# Mutating a minibinder against ribosomal protein bL12

The target was the bL12 family ribosomal protein from *Candidatus* Hodgkinia cicadicola.

Target sequence: MIIGLRVTELMELIKLLELTWNTDTKVQTDQNHHVDLVNNKRYNVRLISIGKNKINVIKEIKNLLNIGLKESKDFIEVLPKMIKEQIERHEADTIKKKFELLDATIEIL

Starting minibinder: SYSPEEQAEMDAGLDAANEIMVKFQKIIEENPNLTEKEMERLMTKHSKKLAKELEKIFKLGKTASFKRELFEMVLDLMRETIAEALSQ

Folding the sequences together gives this model.
Amino acid sequence: MIIGLRVTELMELIKLLELTWNTDTKVQTDQNHHVDLVNNKRYNVRLISIGKNKINVIKEIKNLLNIGLKESKDFIEVLPKMIKEQIERHEADTIKKKFELLDATIEIL
Amino acid sequence: SYSPEEQAEMDAGLDAANEIMVKFQKIIEENPNLTEKEMERLMTKHSKKLAKELEKIFKLGKTASFKRELFEMVLDLMRETIAEALSQ
């Protein structure tokens, strides 16, 4: 006897696939190549150092984490520290590029 | 949970704060190897100019609590900059 999925469980699986696929579908004109196209590996992004652009880094942390100004300043006073956990590679690369433009150092794990 | 107007106000305030810190950092860098008393004199010398720059934060928006937080953050960063310079 095969135990099948309930309809509601199947609909949730479809929703999860659609969210993942919409991300890839939205960037179908990607001129870059990526070798991890079948890889569902999740990555962690860690802020190592912030350089001299403290306020601009605070601004990016505030916007990225959607937290208050004081929390963002407190965040950068204790480094190295995890910014994001369990995200897709493209999101991690985007974060890394944004912070490196501010002379901050980012590690993707 | 900020409105688009509040977000624009915050961005403008942070940009103004960055301009203030760039100017402040330059003052510190141009005056190396100060004693604590000499640093107090330097800060007093620049106090009117720095106050005028800080007033720009109060002119950028309507959200009093954010402006207070931003002002406090800038003062904290200035204190840290001074402490680092004095430890040389």

All structures here were computed, so every effect on binding is a prediction rather than a measurement.

## Round 1: E84→Y

E84→Y sharply reduced predicted binding. The glutamate, on binder helix 3, had only grazed target K54, and the mutant could not be placed reliably on the target. So faint a contact did not readily explain the loss, though negative charge near that lysine may have helped.

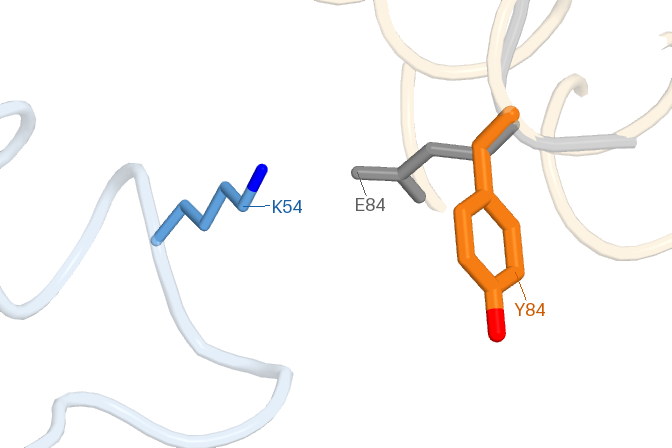
E84→Y overlaid on the parent's pose near target K54, with the old side chain gray, the new one orange and target residues blue. These views use one predicted model apiece and draw its polar contacts as dashes; a bond that most other predictions lack is treated as absent in the text.

## Round 2: L14→N + S65→A

Predicted binding was greatly reduced by L14→N + S65→A, and no dependable pose emerged. On helix 1, L14 had rested against target I55 and K59, while S65 on helix 3 had no stable partner. Losing leucine's hydrophobic contact was the likelier cause, but the mutations were not tested separately.

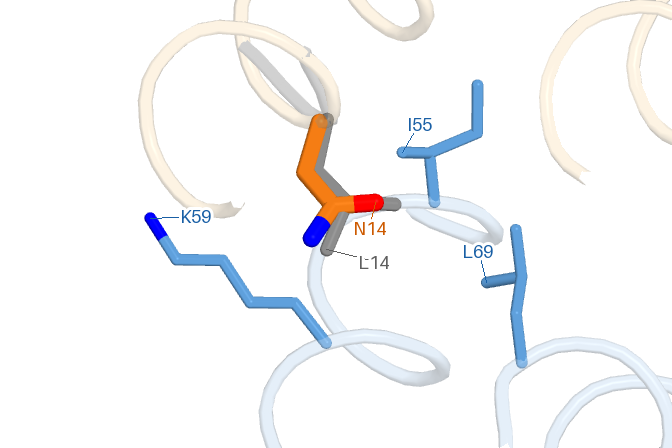
L14→N overlaid on the parent's pose, with target I55, K59 and L69.

## Round 3: N18→K + L77→M

With N18→K + L77→M, predicted binding was strongly reduced and the pose became uncertain. Binder N18 (helix 1) and L77 (helix 3) had both touched target I55, with L77 also reaching target K73. Positive charge may have suited this lysine-rich surface poorly, or flexible methionine may have fitted less snugly.

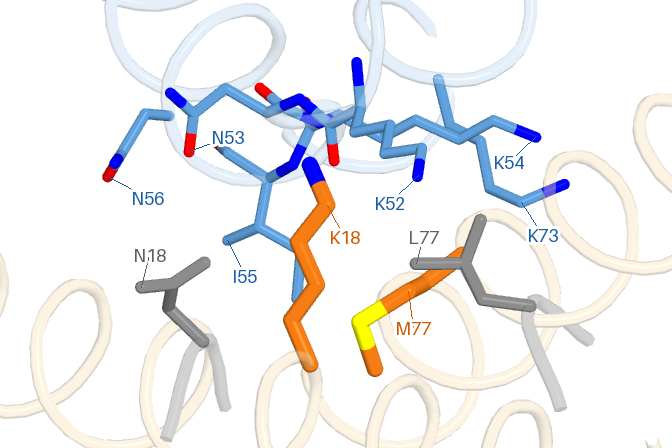
N18→K + L77→M overlaid on the parent's pose, with target K52 through N56 and K73.

## Round 4: M73→H

M73→H reduced predicted binding severely, leaving no reliable pose. From helix 3, methionine had nestled among target I55, I58, L69 and K73. A rigid, polar histidine ring probably could not follow the contours of this largely hydrophobic patch.

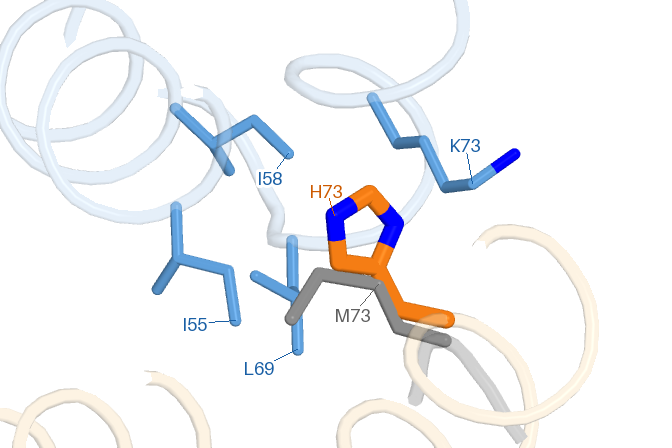
M73→H overlaid on the parent's pose, with target I55, I58, L69 and K73.

## Round 5: Y2→E

Y2→E left predicted binding essentially unchanged. Near the binder's N-terminus, tyrosine had brushed target K62 and G68, whereas glutamate formed a salt bridge with that lysine. The pose shifted and binder E69 met target L69. Exposed salt bridges often gain little over contact with water, which may explain the result. The starting design remained the parent.

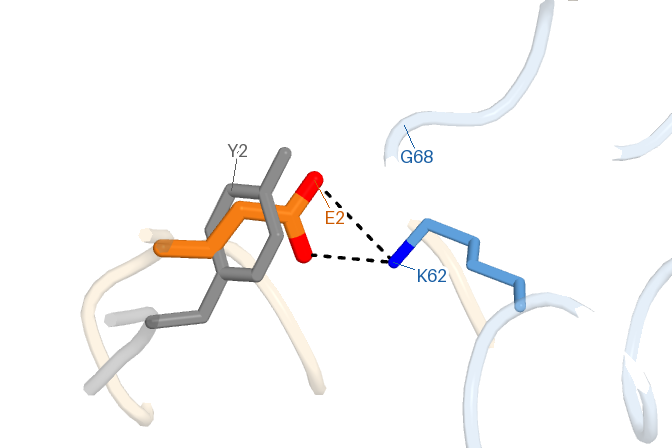
Y2→E beside target K62 and G68.

## Round 6: T63→D

T63→D greatly improved predicted binding, and the mutant became the parent. Neither side chain at this loop position made a lasting target contact. The binder settled differently, however, bringing its N18 against target N56 while its Q7 lost a hydrogen bond to target N63. The benefit was presumably indirect, perhaps through loop conformation or overall charge.

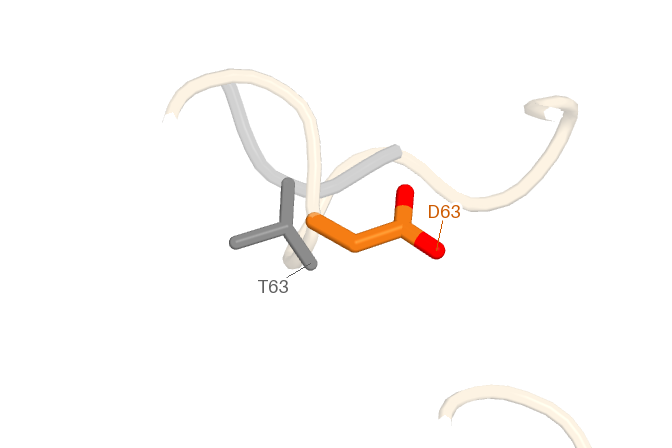
T63→D, with no target residue near enough to show.

## Round 7: D11→N + L14→Y

Against the new parent, D11→N + L14→Y greatly reduced predicted binding. Both helix 1 residues had leaned on target K59. Asparagine scarcely reached it, while tyrosine touched both it and target L69.

The binder moved, losing its D15 salt bridge to target K59 and its F66 contact with target L69. Instead, binder F58 met target L17 and W21, and binder F71 met target I14. Tyrosine's bulk or the lost charge may have displaced the binder, and the new contacts evidently did not compensate.

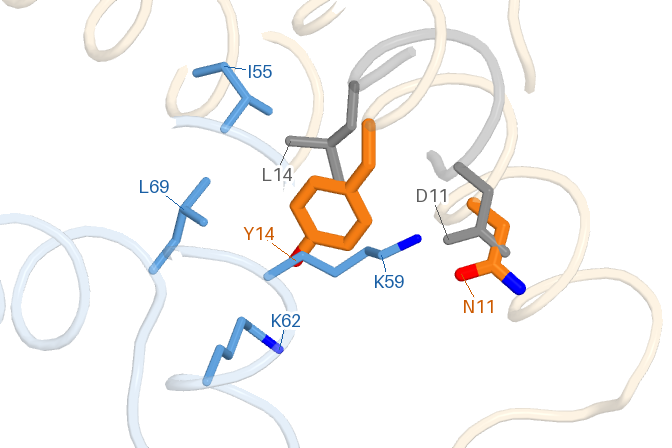
D11→N + L14→Y with the parent overlaid on the new pose, near target I55, K59, K62 and L69.

## Round 8: L14→D

Predicted binding was heavily reduced by L14→D, with no trustworthy pose. Leucine had lain against target K59, so an acid might have seemed suitable. But lysine also has a long hydrocarbon stem, and the asparagine, tyrosine and aspartate results were all consistent with a need for a medium-sized nonpolar partner.

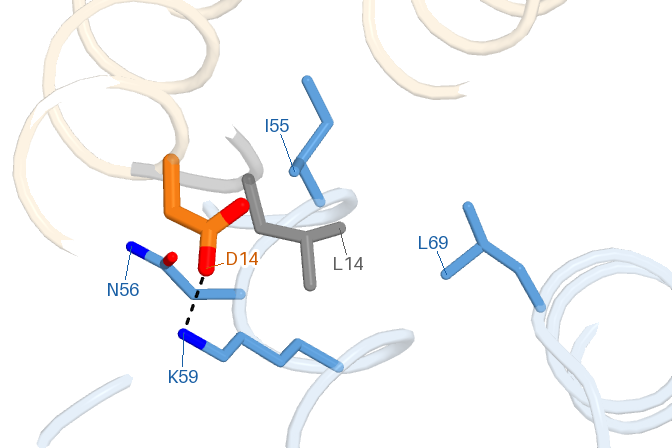
L14→D with target I55, N56, K59 and L69.

## Round 9: N18→E

N18→E sharply reduced predicted binding and left the binder's placement unresolved. Asparagine had fitted against target I55 and N56, hydrogen-bonding to the latter's backbone. Glutamate is longer and lacks the amide's hydrogen-bond donor, so it probably could not reproduce that fit.

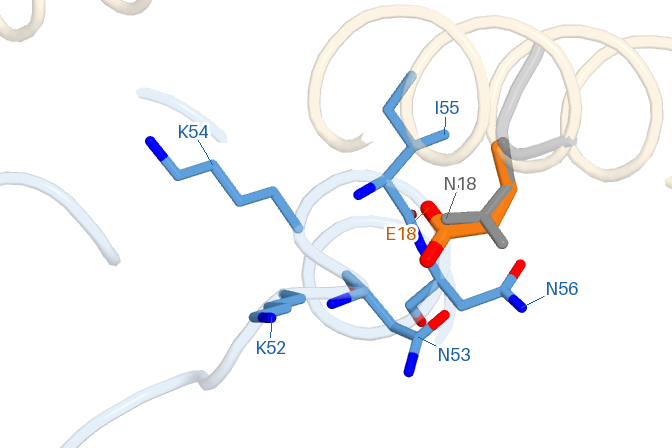
N18→E overlaid on the parent's pose, with target K52 through N56.

## Round 10: N18→L

After N18→L, predicted binding was again greatly reduced, without a credible pose. Leucine is close to asparagine in size and could in principle have covered target I55, but its side chain cannot hydrogen-bond to the backbone of target N56. This suggested that the polar amide mattered.

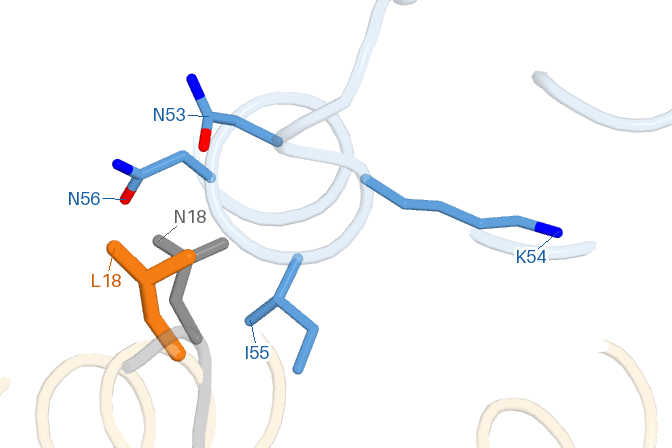
N18→L with target N53, K54, I55 and N56.

## Round 11: D15→E + A17→W

D15→E + A17→W strongly reduced predicted binding and gave no well-defined complex. On helix 1, D15 had formed a salt bridge with target K59, and A17 had sat against target I55. Glutamate kept the charge, making crowding by tryptophan a plausible cause, although neither mutation was isolated.

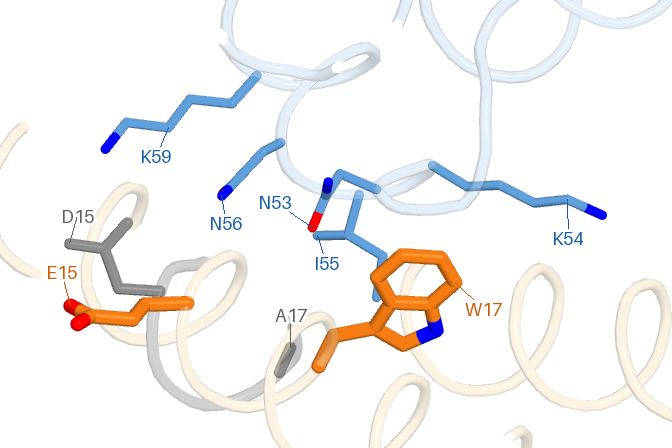
D15→E + A17→W overlaid on the parent's pose, with target N53 through N56 and K59.

## Round 12: D15→Q

Predicted binding was roughly unchanged by D15→Q, and the parent was kept. Neutral glutamine gave up the salt bridge to target K59. Binder D11, A17 and N18 also lost packing against target K59, I55 and N56, respectively. The bridge appeared dispensable, though the contacts did not explain why these losses cost so little.

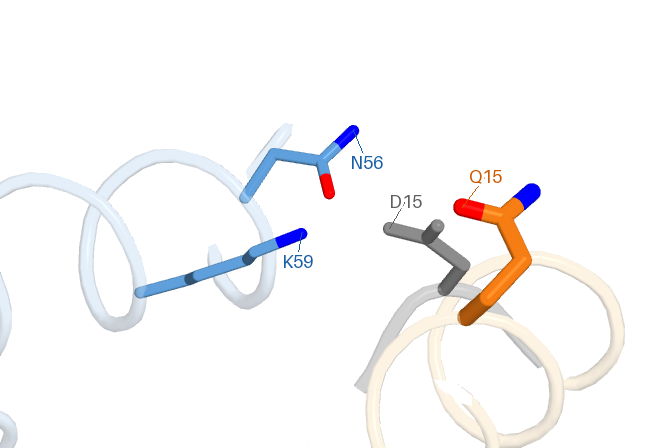
D15→Q beside target N56 and K59.

## Round 13: K26→D + L60→P

K26→D + L60→P improved predicted binding, and both mutations joined T63→D in the parent. On helix 1, K26 had lacked a stable partner, whereas aspartate formed a salt bridge with target K52. Loop position 60 made no persistent target contact before or after.

Binder Q7 regained its hydrogen bond to target N63, and binder L14 and N18 gained packing against target I55 and N53, respectively. The charge reversal offered a natural explanation, but proline might also have helped by stiffening the loop.

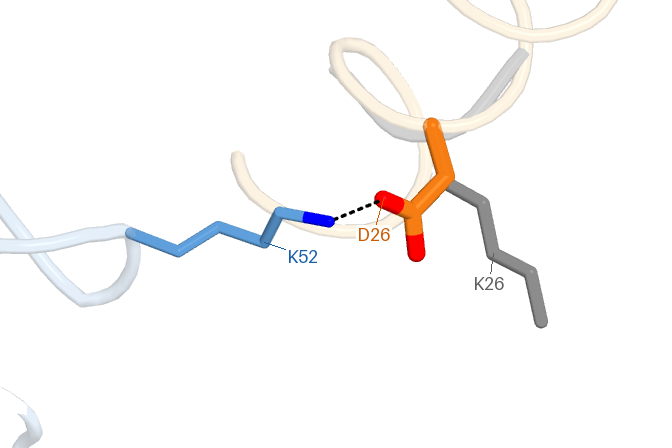
K26→D beside target K52.

## Round 14: Q7→E

Q7→E left predicted binding practically unchanged and was not carried forward. This helix 1 position lost its hydrogen bond to target N63, and binder D11 slipped away from target K59. The hydrogen bond, also lost in round 6, probably contributed little.

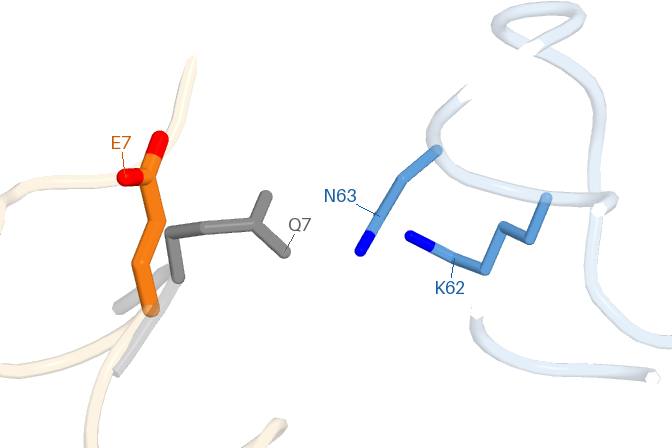
Q7→E near target K62 and N63.

## Round 15: K48→T + L50→F

Predicted binding was reduced by K48→T + L50→F. Neither helix 2 position engaged the target consistently in either design, yet the pose shifted and binder Q25 met target K52. Direct contacts did not explain the loss; altered packing within the binder was one possibility.

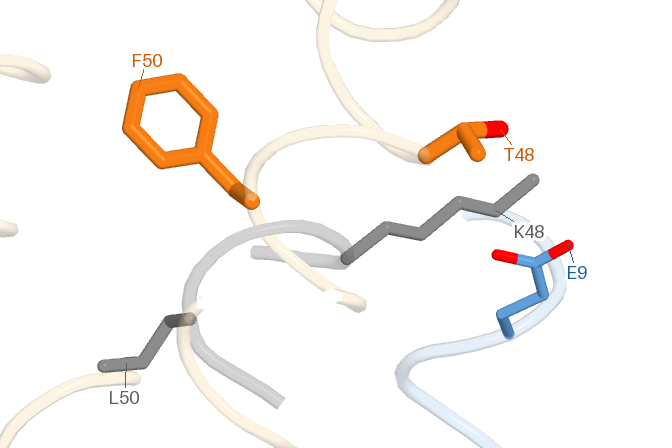
K48→T + L50→F with the parent overlaid on the new pose, near target E9.

## Round 16: E80→Y

E80→Y reduced predicted binding. On helix 3, glutamate had formed a salt bridge with target K73 while lying near the like-charged target E77. Tyrosine engaged neither, and binder L77 also lost contact with target K73. These losses apparently outweighed any relief from repulsion.

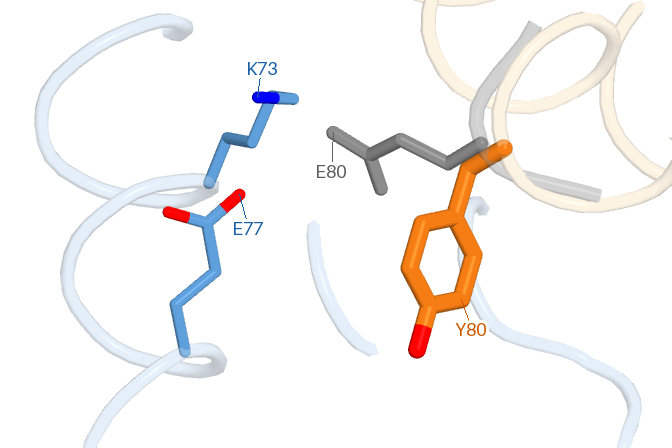
E80→Y with target K73 and E77.

## Round 17: V22→D

With V22→D, predicted binding was greatly reduced. Valine on helix 1 had pressed against target K52, but aspartate only skimmed target N53. Binder L14 and A17 lost contact with target I55, and binder N18 lost its hydrogen bond to target N53. A salt bridge gained between binder E80 and target K54 did not make up for this. Charge at a packing position likely disturbed the neighboring contacts.

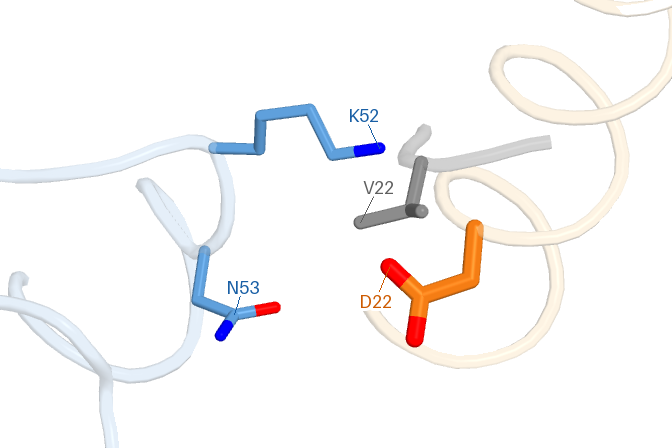
V22→D near target K52 and N53.

## Round 18: N18→V + M21→L

N18→V + M21→L severely reduced predicted binding, and no convincing pose was found. Binder N18 had hydrogen-bonded to target N53 and the backbone of target I55 and N56, while M21, a turn along helix 1, had covered target I55. Valine's inability to make those bonds fitted the other results at position 18, though leucine may have contributed.

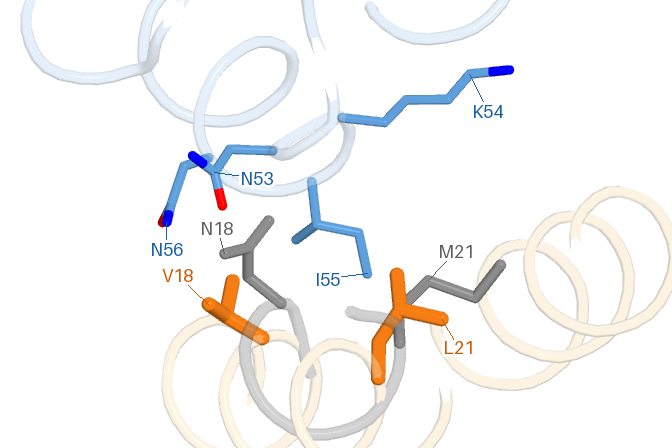
N18→V + M21→L with target N53, K54, I55 and N56.

## The final design

The best design carried K26→D + L60→P + T63→D. Its predicted binding was greatly improved over the start, and its interface was modeled with confidence.

Final sequence: SYSPEEQAEMDAGLDAANEIMVKFQDIIEENPNLTEKEMERLMTKHSKKLAKELEKIFKPGKDASFKRELFEMVLDLMRETIAEALSQ

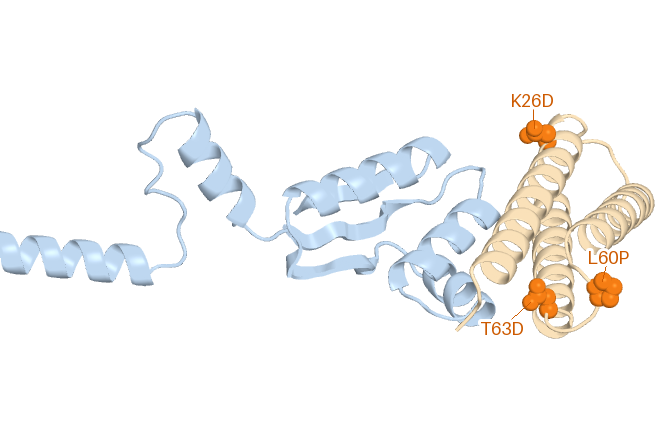
The final complex, with the target pale blue, the binder pale orange and side chains that differ from the start as orange spheres.

## What this target wants from a binder

The predictions favored nonpolar side chains over target I55, I58 and L69, supplied by binder L14, A17 and M21 on helix 1 and F66, L70, M73 and L77 on helix 3. Single mutations supported leucine at 14 and methionine at 73, as well as valine at 22 against target K52. At binder position 18, they favored asparagine, whose amide reached the target's backbone.

Around this center, the models favored acids facing lysines: binder D26 and E29 by target K52, E80 by target K73, and possibly E84 near target K54. Aspartate at binder position 63 helped without a lasting contact, whereas the polar contacts of binder Q7 and D15 appeared optional.

The predictions argued against replacing binder N18, putting polar or charged groups at 14, 22 or 73, and exchanging the acids at 80 or 84 for tyrosine. Large aromatics at 14 and 17 also looked unfavorable, though they were tested only alongside other mutations.